User: The target is diadenosine tetraphosphate (Ap4A) hydrolase from Thermoflavifilum: MCPFCKKKPEDYFAESQHFAAIYNLAPIVPGHSLVIPKQHVESLFDLPDEAFVEMMKFSKRIMKFLCDYFHTNAFDWAIQEKPPAGQSVAHLHLHLIPRYENDLPLPGDWYVQMVASEKQQIDVHMRARLSEEALQQMTERLKQAAAAYFTSN

The starting binder is a nanobody: QVQLVESGGGSVQAGGSLRLSCAASGRTSDIFNMAWFRQAPGKERENVAVIVFIPVMTYYAESVKGRFTISRDNAKNTVYLQMNSLKPEDTAVYYCAASEEPIVGMIKPSHVDYWGQGTQVTVSS

Here is the predicted structure of the unmutated complex.
């Protein structure tokens, strides 16, 4: 079963009608999150235009929240469509990656790190994955903060 | 509701090493980062190193890069500061600090929610 399809509402830190924001199991920097369709959709091209618009609006709100929460205004976005682009999980997901001063050796190093992170989504034996407890703790922190943030803004 | 207890301070000759420990107890689940600060006589308290937990990221003051290493033992809720190649200028009271603020990078004293009591490090020539 697709690991993103196994996610339940308690695993989301925020959601819209058709999309969810989840913390990355193998984050490359603090705040590295994913926006995913709640239903199993494999390709960006399978989204109707209205769903794509919802995805982008939701992702922008989530990115703003992450930036405010982690005290930064820098970020990278990426969709890696299909395995030649580095996708390890066949479920559409947009990476939301906050960036910080001196977070990686070079600004472009996020891509190499993200490829390694993608492999850890499917390989339970790789050591860089967050524990279930750590993932749950971070998810709960973000869920509480997001609820307060979107009520106030 | 978080208590921080430092240990491992002491006296050492220049070029030597010391390892400081900070044991955290209480409601530690809300802690985003832990840090070491130091204060030399007549100087302001300065941030020496920070460890952020999810994912683990470490940051250092320029004056200690390459000599000091911050690390964490999750099982014991303990953070360490390994101090190598010590210099007389490293003489200070070292404080463990913890923050619930989700700041990635070096932090200021105003960001600290919990302080330890401090441990003296003295480096002689």
């Amino acid at each position: 079963m697709c690991p993103f399809c196994k996610k339940k509402p308690e695993d989301y830190f925020a959601e819209s009608q058709h999309f969810a924001a989840i913390y990355n199991l193998a984050p490359i920097v603090p705040g590295h999150s994913l926006v995913i369709p709640k239903q199993h959709v494999e390709s960006l091209f399978d989204l109707p235009d209205e769903a794509f618009v919802e995805m982008m609006k939701f992702s922008k709100r989530i990115m703003k929240f992450l930036c405010d929460y982690f005290h930064t205004n820098a970020f990278d976005w990426a969709i890696q469509e299909k395995p030649p682009a580095g996708q390890s999980v066949a479920h559409l997901h947009l990476h939301l990656i906050p960036r910080y001063e001196n977070d990686l050796p070079l600004p472009g190093d996020w891509y190499v790190q993200m490829v390694a992170s993608e492999k850890q989504q499917i390989d339970v034996h790789m050591r860089a994955r967050l524990s279930e407890e750590a993932l749950q703790q971070m998810t709960e922190r973000l869920k509480q903060a997001a609820a307060a943030y979107f009520t106030s803004n | 509701q978080v208590q921080l207890v430092e240990s491992g301070g002491g006296s050492v000759q220049a070029g030597g090493s010391l390892r400081l420990s900070c044991a955290a107890s209480g409601r530690t689940s809300d802690i985003f980062n832990m840090a070491w600060f130091r204060q030399a006589p007549g100087k302001e308290r300065e941030n020496v190193a920070v460890i952020v937990f999810i994912p683990v990221m470490t940051y250092y003051a320029e004056s200690v890069k390459g000599r000091f290493t911050i690390s964490r033992d999750n099982a014991k809720n303990t953070v360490y500061l390994q101090m190598n190649s010590l210099k007389p200028e490293d003489t200070a009271v070292y404080y463990c600090a913890a923050s619930e603020e989700p700041i990635v990078g070096m932090i200021k004293p105003s960001h600290v929610d919990y302080w330890g009591q401090g441990t003296q490090v003295t480096v002689s020539s």

Where does it sit on the target?

Advisor: It covers a largely nonpolar patch made of the target's loop residues P27, V29 and P30, strand residue Y23, and helix residues Y69, F70 and M138. The site also takes in target L130, R141 and the more polar loop from Y100 to D103. Both chains are numbered sequentially, without an antibody numbering scheme. Every structure and binding outcome here is computed rather than measured.

User: In the binder's CDR1, I31 only grazes target R141. What does I31->L do?

Advisor: Predicted binding is about the same, so the starting design remains the parent, the best design so far against which each mutant is compared. L31 makes a backbone hydrogen bond to target R141, but this brings no evident benefit.

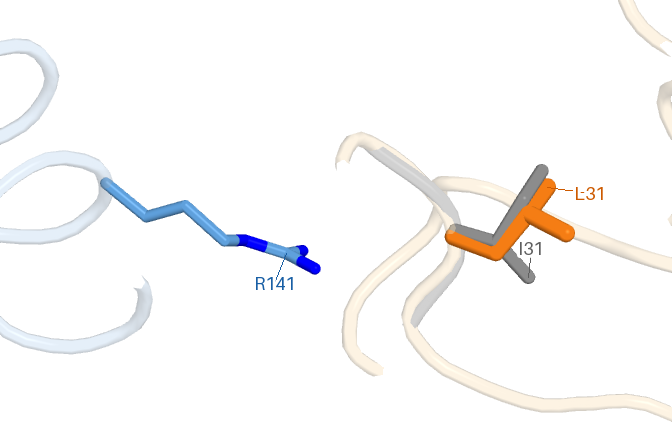
Binder I31->L beside target R141, with the old side chain gray, the new one orange and the target's residues blue. In every panel, a dashed line is a polar contact in that particular model; the text goes by what most predictions agree on, which may be fewer bonds.

User: Binder Y59, in CDR2, lightly brushes target E101, N102 and D103. How does Y59->F fare?

Advisor: This mutant is predicted to bind more tightly and becomes the parent. F59 has the same marginal contact with those target residues, so the contacts do not explain the gain. The substitution removes only a hydroxyl, which may be poorly accommodated beside this acidic loop.

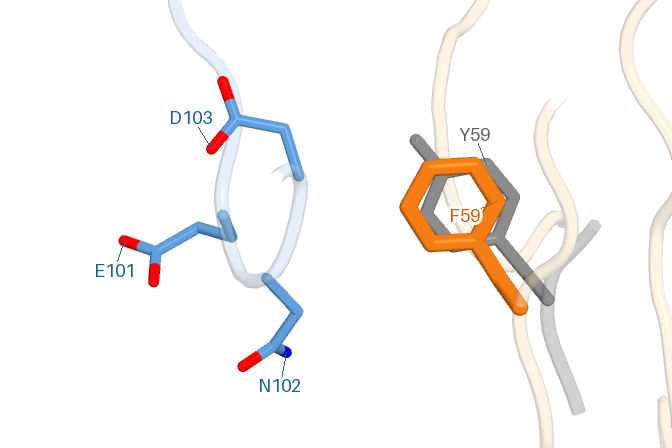
Binder Y59->F with target E101, N102 and D103.

User: Binder I54, also in CDR2, rests against target Y23, L130 and M138, and its backbone hydrogen-bonds to Y23. What about I54->A?

Advisor: The calculation favors it, and A54 is carried forward along with F59. Alanine keeps the backbone bond to target Y23 and the contact with L130, while giving up the packing against Y23 and M138. A bulky, branched side chain may crowd this spot, and a methyl group may let the loop settle more comfortably.

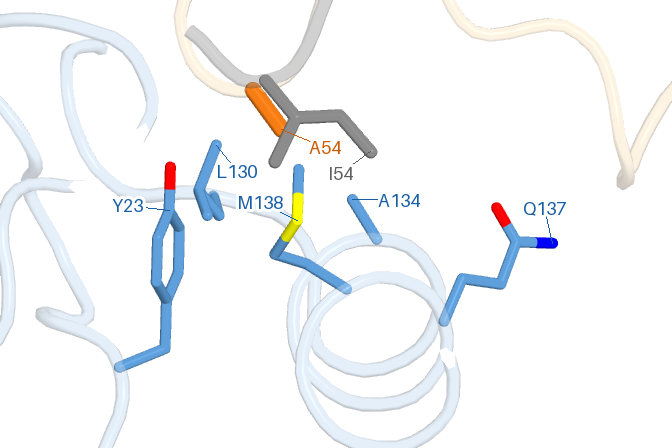
Binder I54->A among target Y23, L130, A134, Q137 and M138.

User: Next door, binder P55 lies against target P27, V29 and P30. What happens with P55->V?

Advisor: The mutant is predicted to bind far more weakly, and the parent keeps proline. Valine reaches the same target residues, but binder A54 loses both its hydrogen bond to target Y23 and its contact with L130. Proline's ring restricts the backbone, so it probably holds CDR2 in the shape that positions its neighbor.

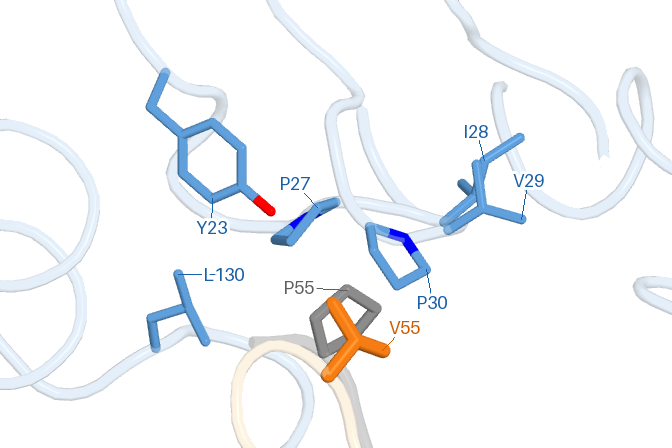
Binder P55->V with target Y23, P27, I28, V29, P30 and L130.

User: In CDR3, binder V104 contacts target P30 and Y100. How does V104->L compare?

Advisor: It is computed to be strongly unfavorable, so valine stays. Leucine still meets target P30 and Y100, but the adjacent binder residue I103 loses the contact it has with target H71 in the parent. The longer side chain likely displaces this stretch of CDR3.

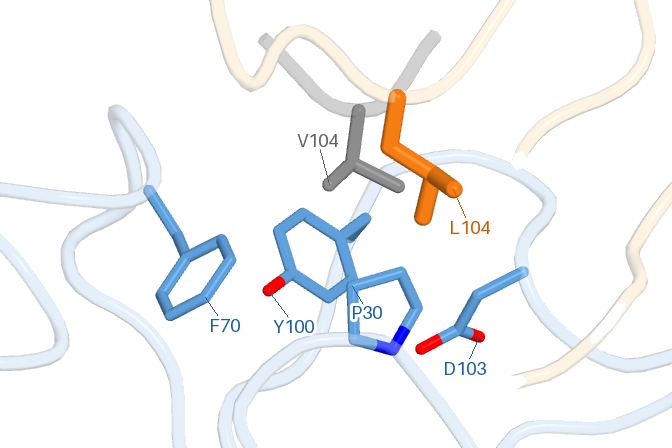
Binder V104->L with target P30, F70, Y100 and D103.

User: Binder P102, in the same loop, sits against the target's aromatic Y69 and F70. What does P102->F give?

Advisor: The calculation disfavors it, and it is dropped. F102 keeps both contacts and extends to target P30 and M138, while binder F32 leaves target F70 and meets Q137 instead. The wider reach apparently fails to make up for that rearrangement, or for losing proline's restraint on the loop.

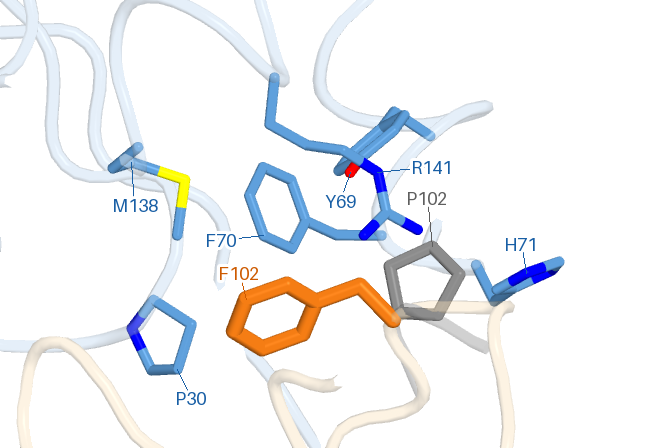
Binder P102->F among target P30, Y69, F70, H71, M138 and R141.

User: And P102->Q, which puts a polar side chain where proline meets target Y69 and F70?

Advisor: This mutant is predicted to bind more weakly than the parent. Glutamine still lies against both aromatic residues, but the backbones of binder D30 and E100 lose their hydrogen bonds to target R141. An effect that reaches CDR1 suggests that proline helps set how the binder sits as a whole.

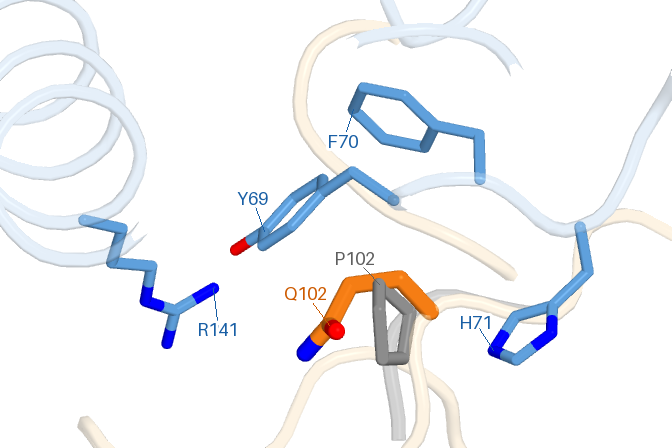
Binder P102->Q with target Y69, F70, H71 and R141.

User: What if P102->R brings a positive charge to that aromatic pair?

Advisor: The substitution is computed to be unfavorable, leaving the parent as it is. R102 contacts target Y69 and hydrogen-bonds to its backbone, but no longer rests on F70. Target R141 gains a bond from the backbone of binder S29, yet loses its bonds to binder D30 and E100 and its packing with binder F32. The new hydrogen bonds seem not to offset the disturbed fit.

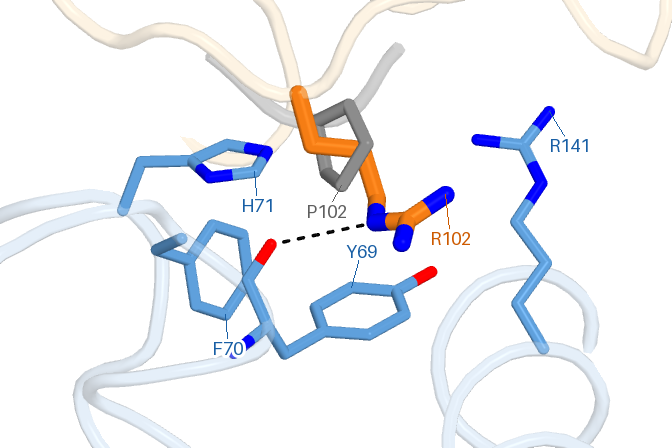
Binder P102->R with target Y69, F70, H71 and R141.

User: Back in CDR2, binder F53 makes only glancing contact with target M138. What is the effect of F53->I?

Advisor: It is computed to be roughly neutral, so F53 stays. Isoleucine just skims target P30 instead. Neither side chain engages the target much, which probably accounts for the indifference.

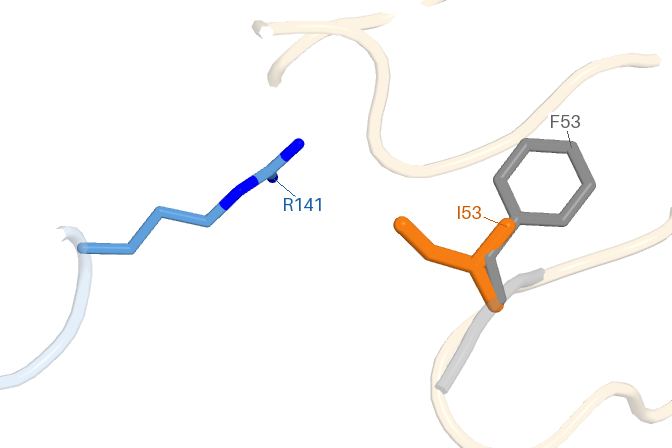
Binder F53->I with target R141.

User: How about P102->V, with a side chain close in size to the binder proline that touches target Y69 and F70?

Advisor: Weaker binding is predicted, and the parent keeps P102. Valine preserves both contacts, but binder I103 comes away from target H71. Similar size and nonpolar character appear insufficient, which again points to proline's backbone geometry.

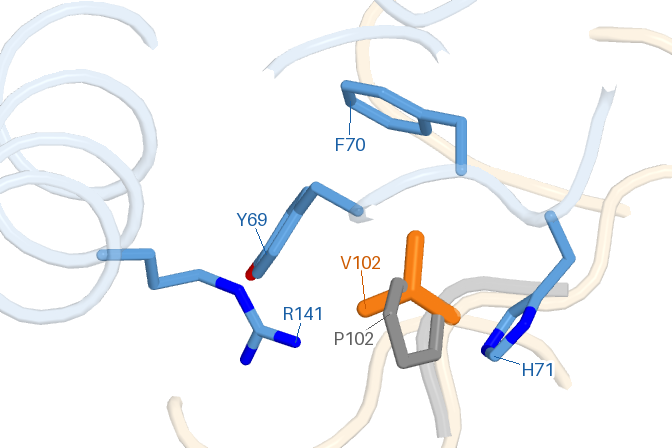
Binder P102->V with target Y69, F70, H71 and R141.

User: Binder D30, in CDR1, hydrogen-bonds through its backbone to target R141. What does D30->E do?

Advisor: The calculation shows no real preference, and D30 is retained. Glutamate makes the same backbone bond and carries the same charge. Since the bond uses the main chain, an extra methylene in the side chain plausibly matters little.

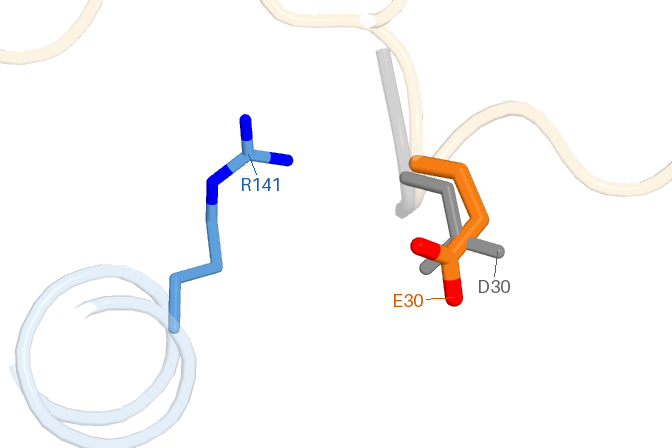
Binder D30->E beside target R141.

User: What does P102->L do at the binder's contact with target Y69 and F70?

Advisor: It is heavily disfavored by the calculation and is not kept. Leucine touches both residues, and the contacts do not account for so large a drop. Lost backbone restraint is a possible contributor, as with the other replacements of this proline.

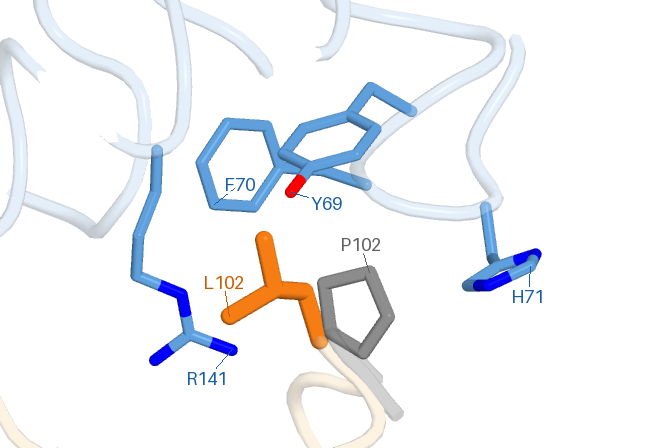
Binder P102->L with target Y69, F70, H71 and R141.

User: F53->Y adds a hydroxyl to the binder ring that grazes target M138. How does that turn out?

Advisor: Predicted binding is essentially unchanged, so the parent stands. Y53 lies at the fringe of target P30 and M138. Together with the isoleucine mutant, this suggests a peripheral position that accepts different side chains.

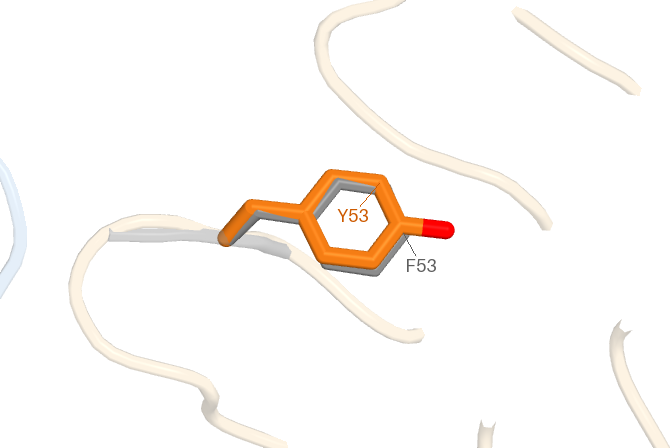
Binder F53->Y, with no target residue near enough to be drawn.

User: In the parent, binder M57 of CDR2 lies against target V29, P30 and D103. What about M57->W?

Advisor: Much weaker binding is predicted, so methionine stays. Tryptophan keeps those contacts, adds target L104 and hydrogen-bonds to the backbone of target I28, so the contacts alone do not explain the loss. Flexible methionine may adapt to this surface in a way that a large, rigid indole cannot without strain.

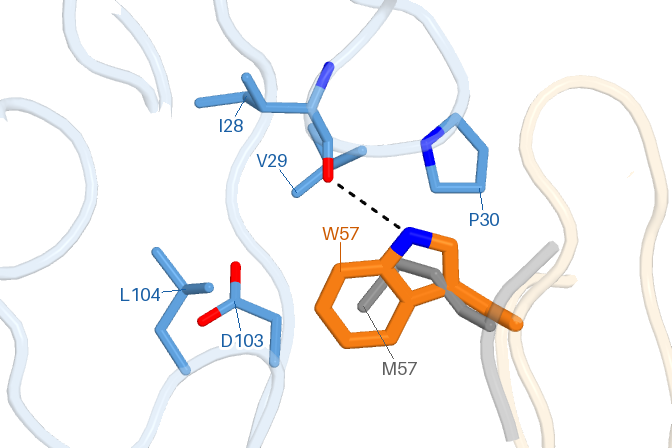
Binder M57->W among target I28, V29, P30, D103 and L104.

User: Binder E100, in CDR3, has a backbone hydrogen bond to target R141. What follows from E100->S?

Advisor: The mutant is computed to be on a par with the parent, which keeps E100. Serine preserves the backbone bond. Although glutamate and arginine carry opposite charges, the acidic side chain seems to contribute little here.

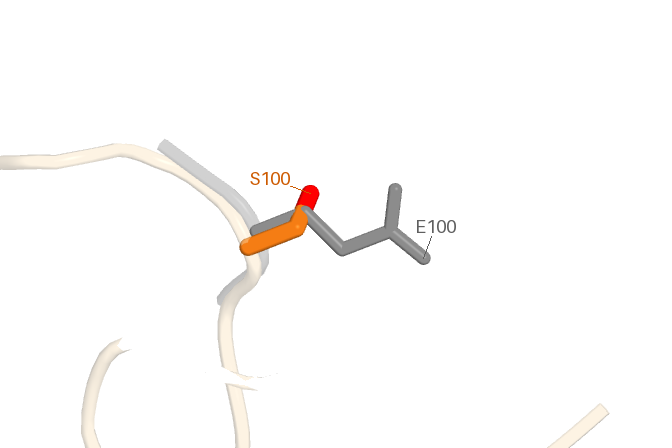
Binder E100->S, with no target residue close enough to be drawn.

User: Which design is best overall?

Advisor: It is the one carrying Y59->F and I54->A, each favored in its own step. It is predicted to bind far more tightly than the start, though the modelled interface is only moderately confident.

Its sequence is: QVQLVESGGGSVQAGGSLRLSCAASGRTSDIFNMAWFRQAPGKERENVAVIVFAPVMTFYAESVKGRFTISRDNAKNTVYLQMNSLKPEDTAVYYCAASEEPIVGMIKPSHVDYWGQGTQVTVSS

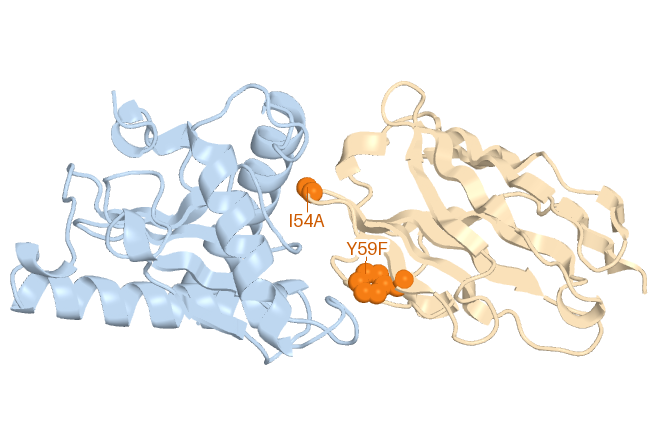
The whole final complex, with the target pale blue, the binder pale orange and the side chains that differ from the start as orange spheres.

User: What does this target want from a binder?

Advisor: The predictions favor compact nonpolar side chains on loops that hold their shape. In CDR2, that means P55 against target P27, V29 and P30, and flexible M57 against target V29, P30 and D103. Small alanine is preferred to isoleucine at binder position 54, where the backbone bonds to target Y23, and phenylalanine to tyrosine at 59. In CDR3, the predictions favor P102 against target Y69 and F70, and V104 against target P30 and Y100, with binder I103 left resting on target H71.

Binder F32 contacts target F70 and R141, though no substitution tests it. Target R141 also bonds to the backbone at binder positions 30 and 100. The side chain changes tried there make little computed difference, and the same holds at binder positions 31 and 53.

The predictions argue against replacing either proline, or enlarging binder M57 to tryptophan or V104 to leucine. Added contacts alone are a poor guide, and a substitution that keeps its own contacts can still cost a neighbor its place on the target.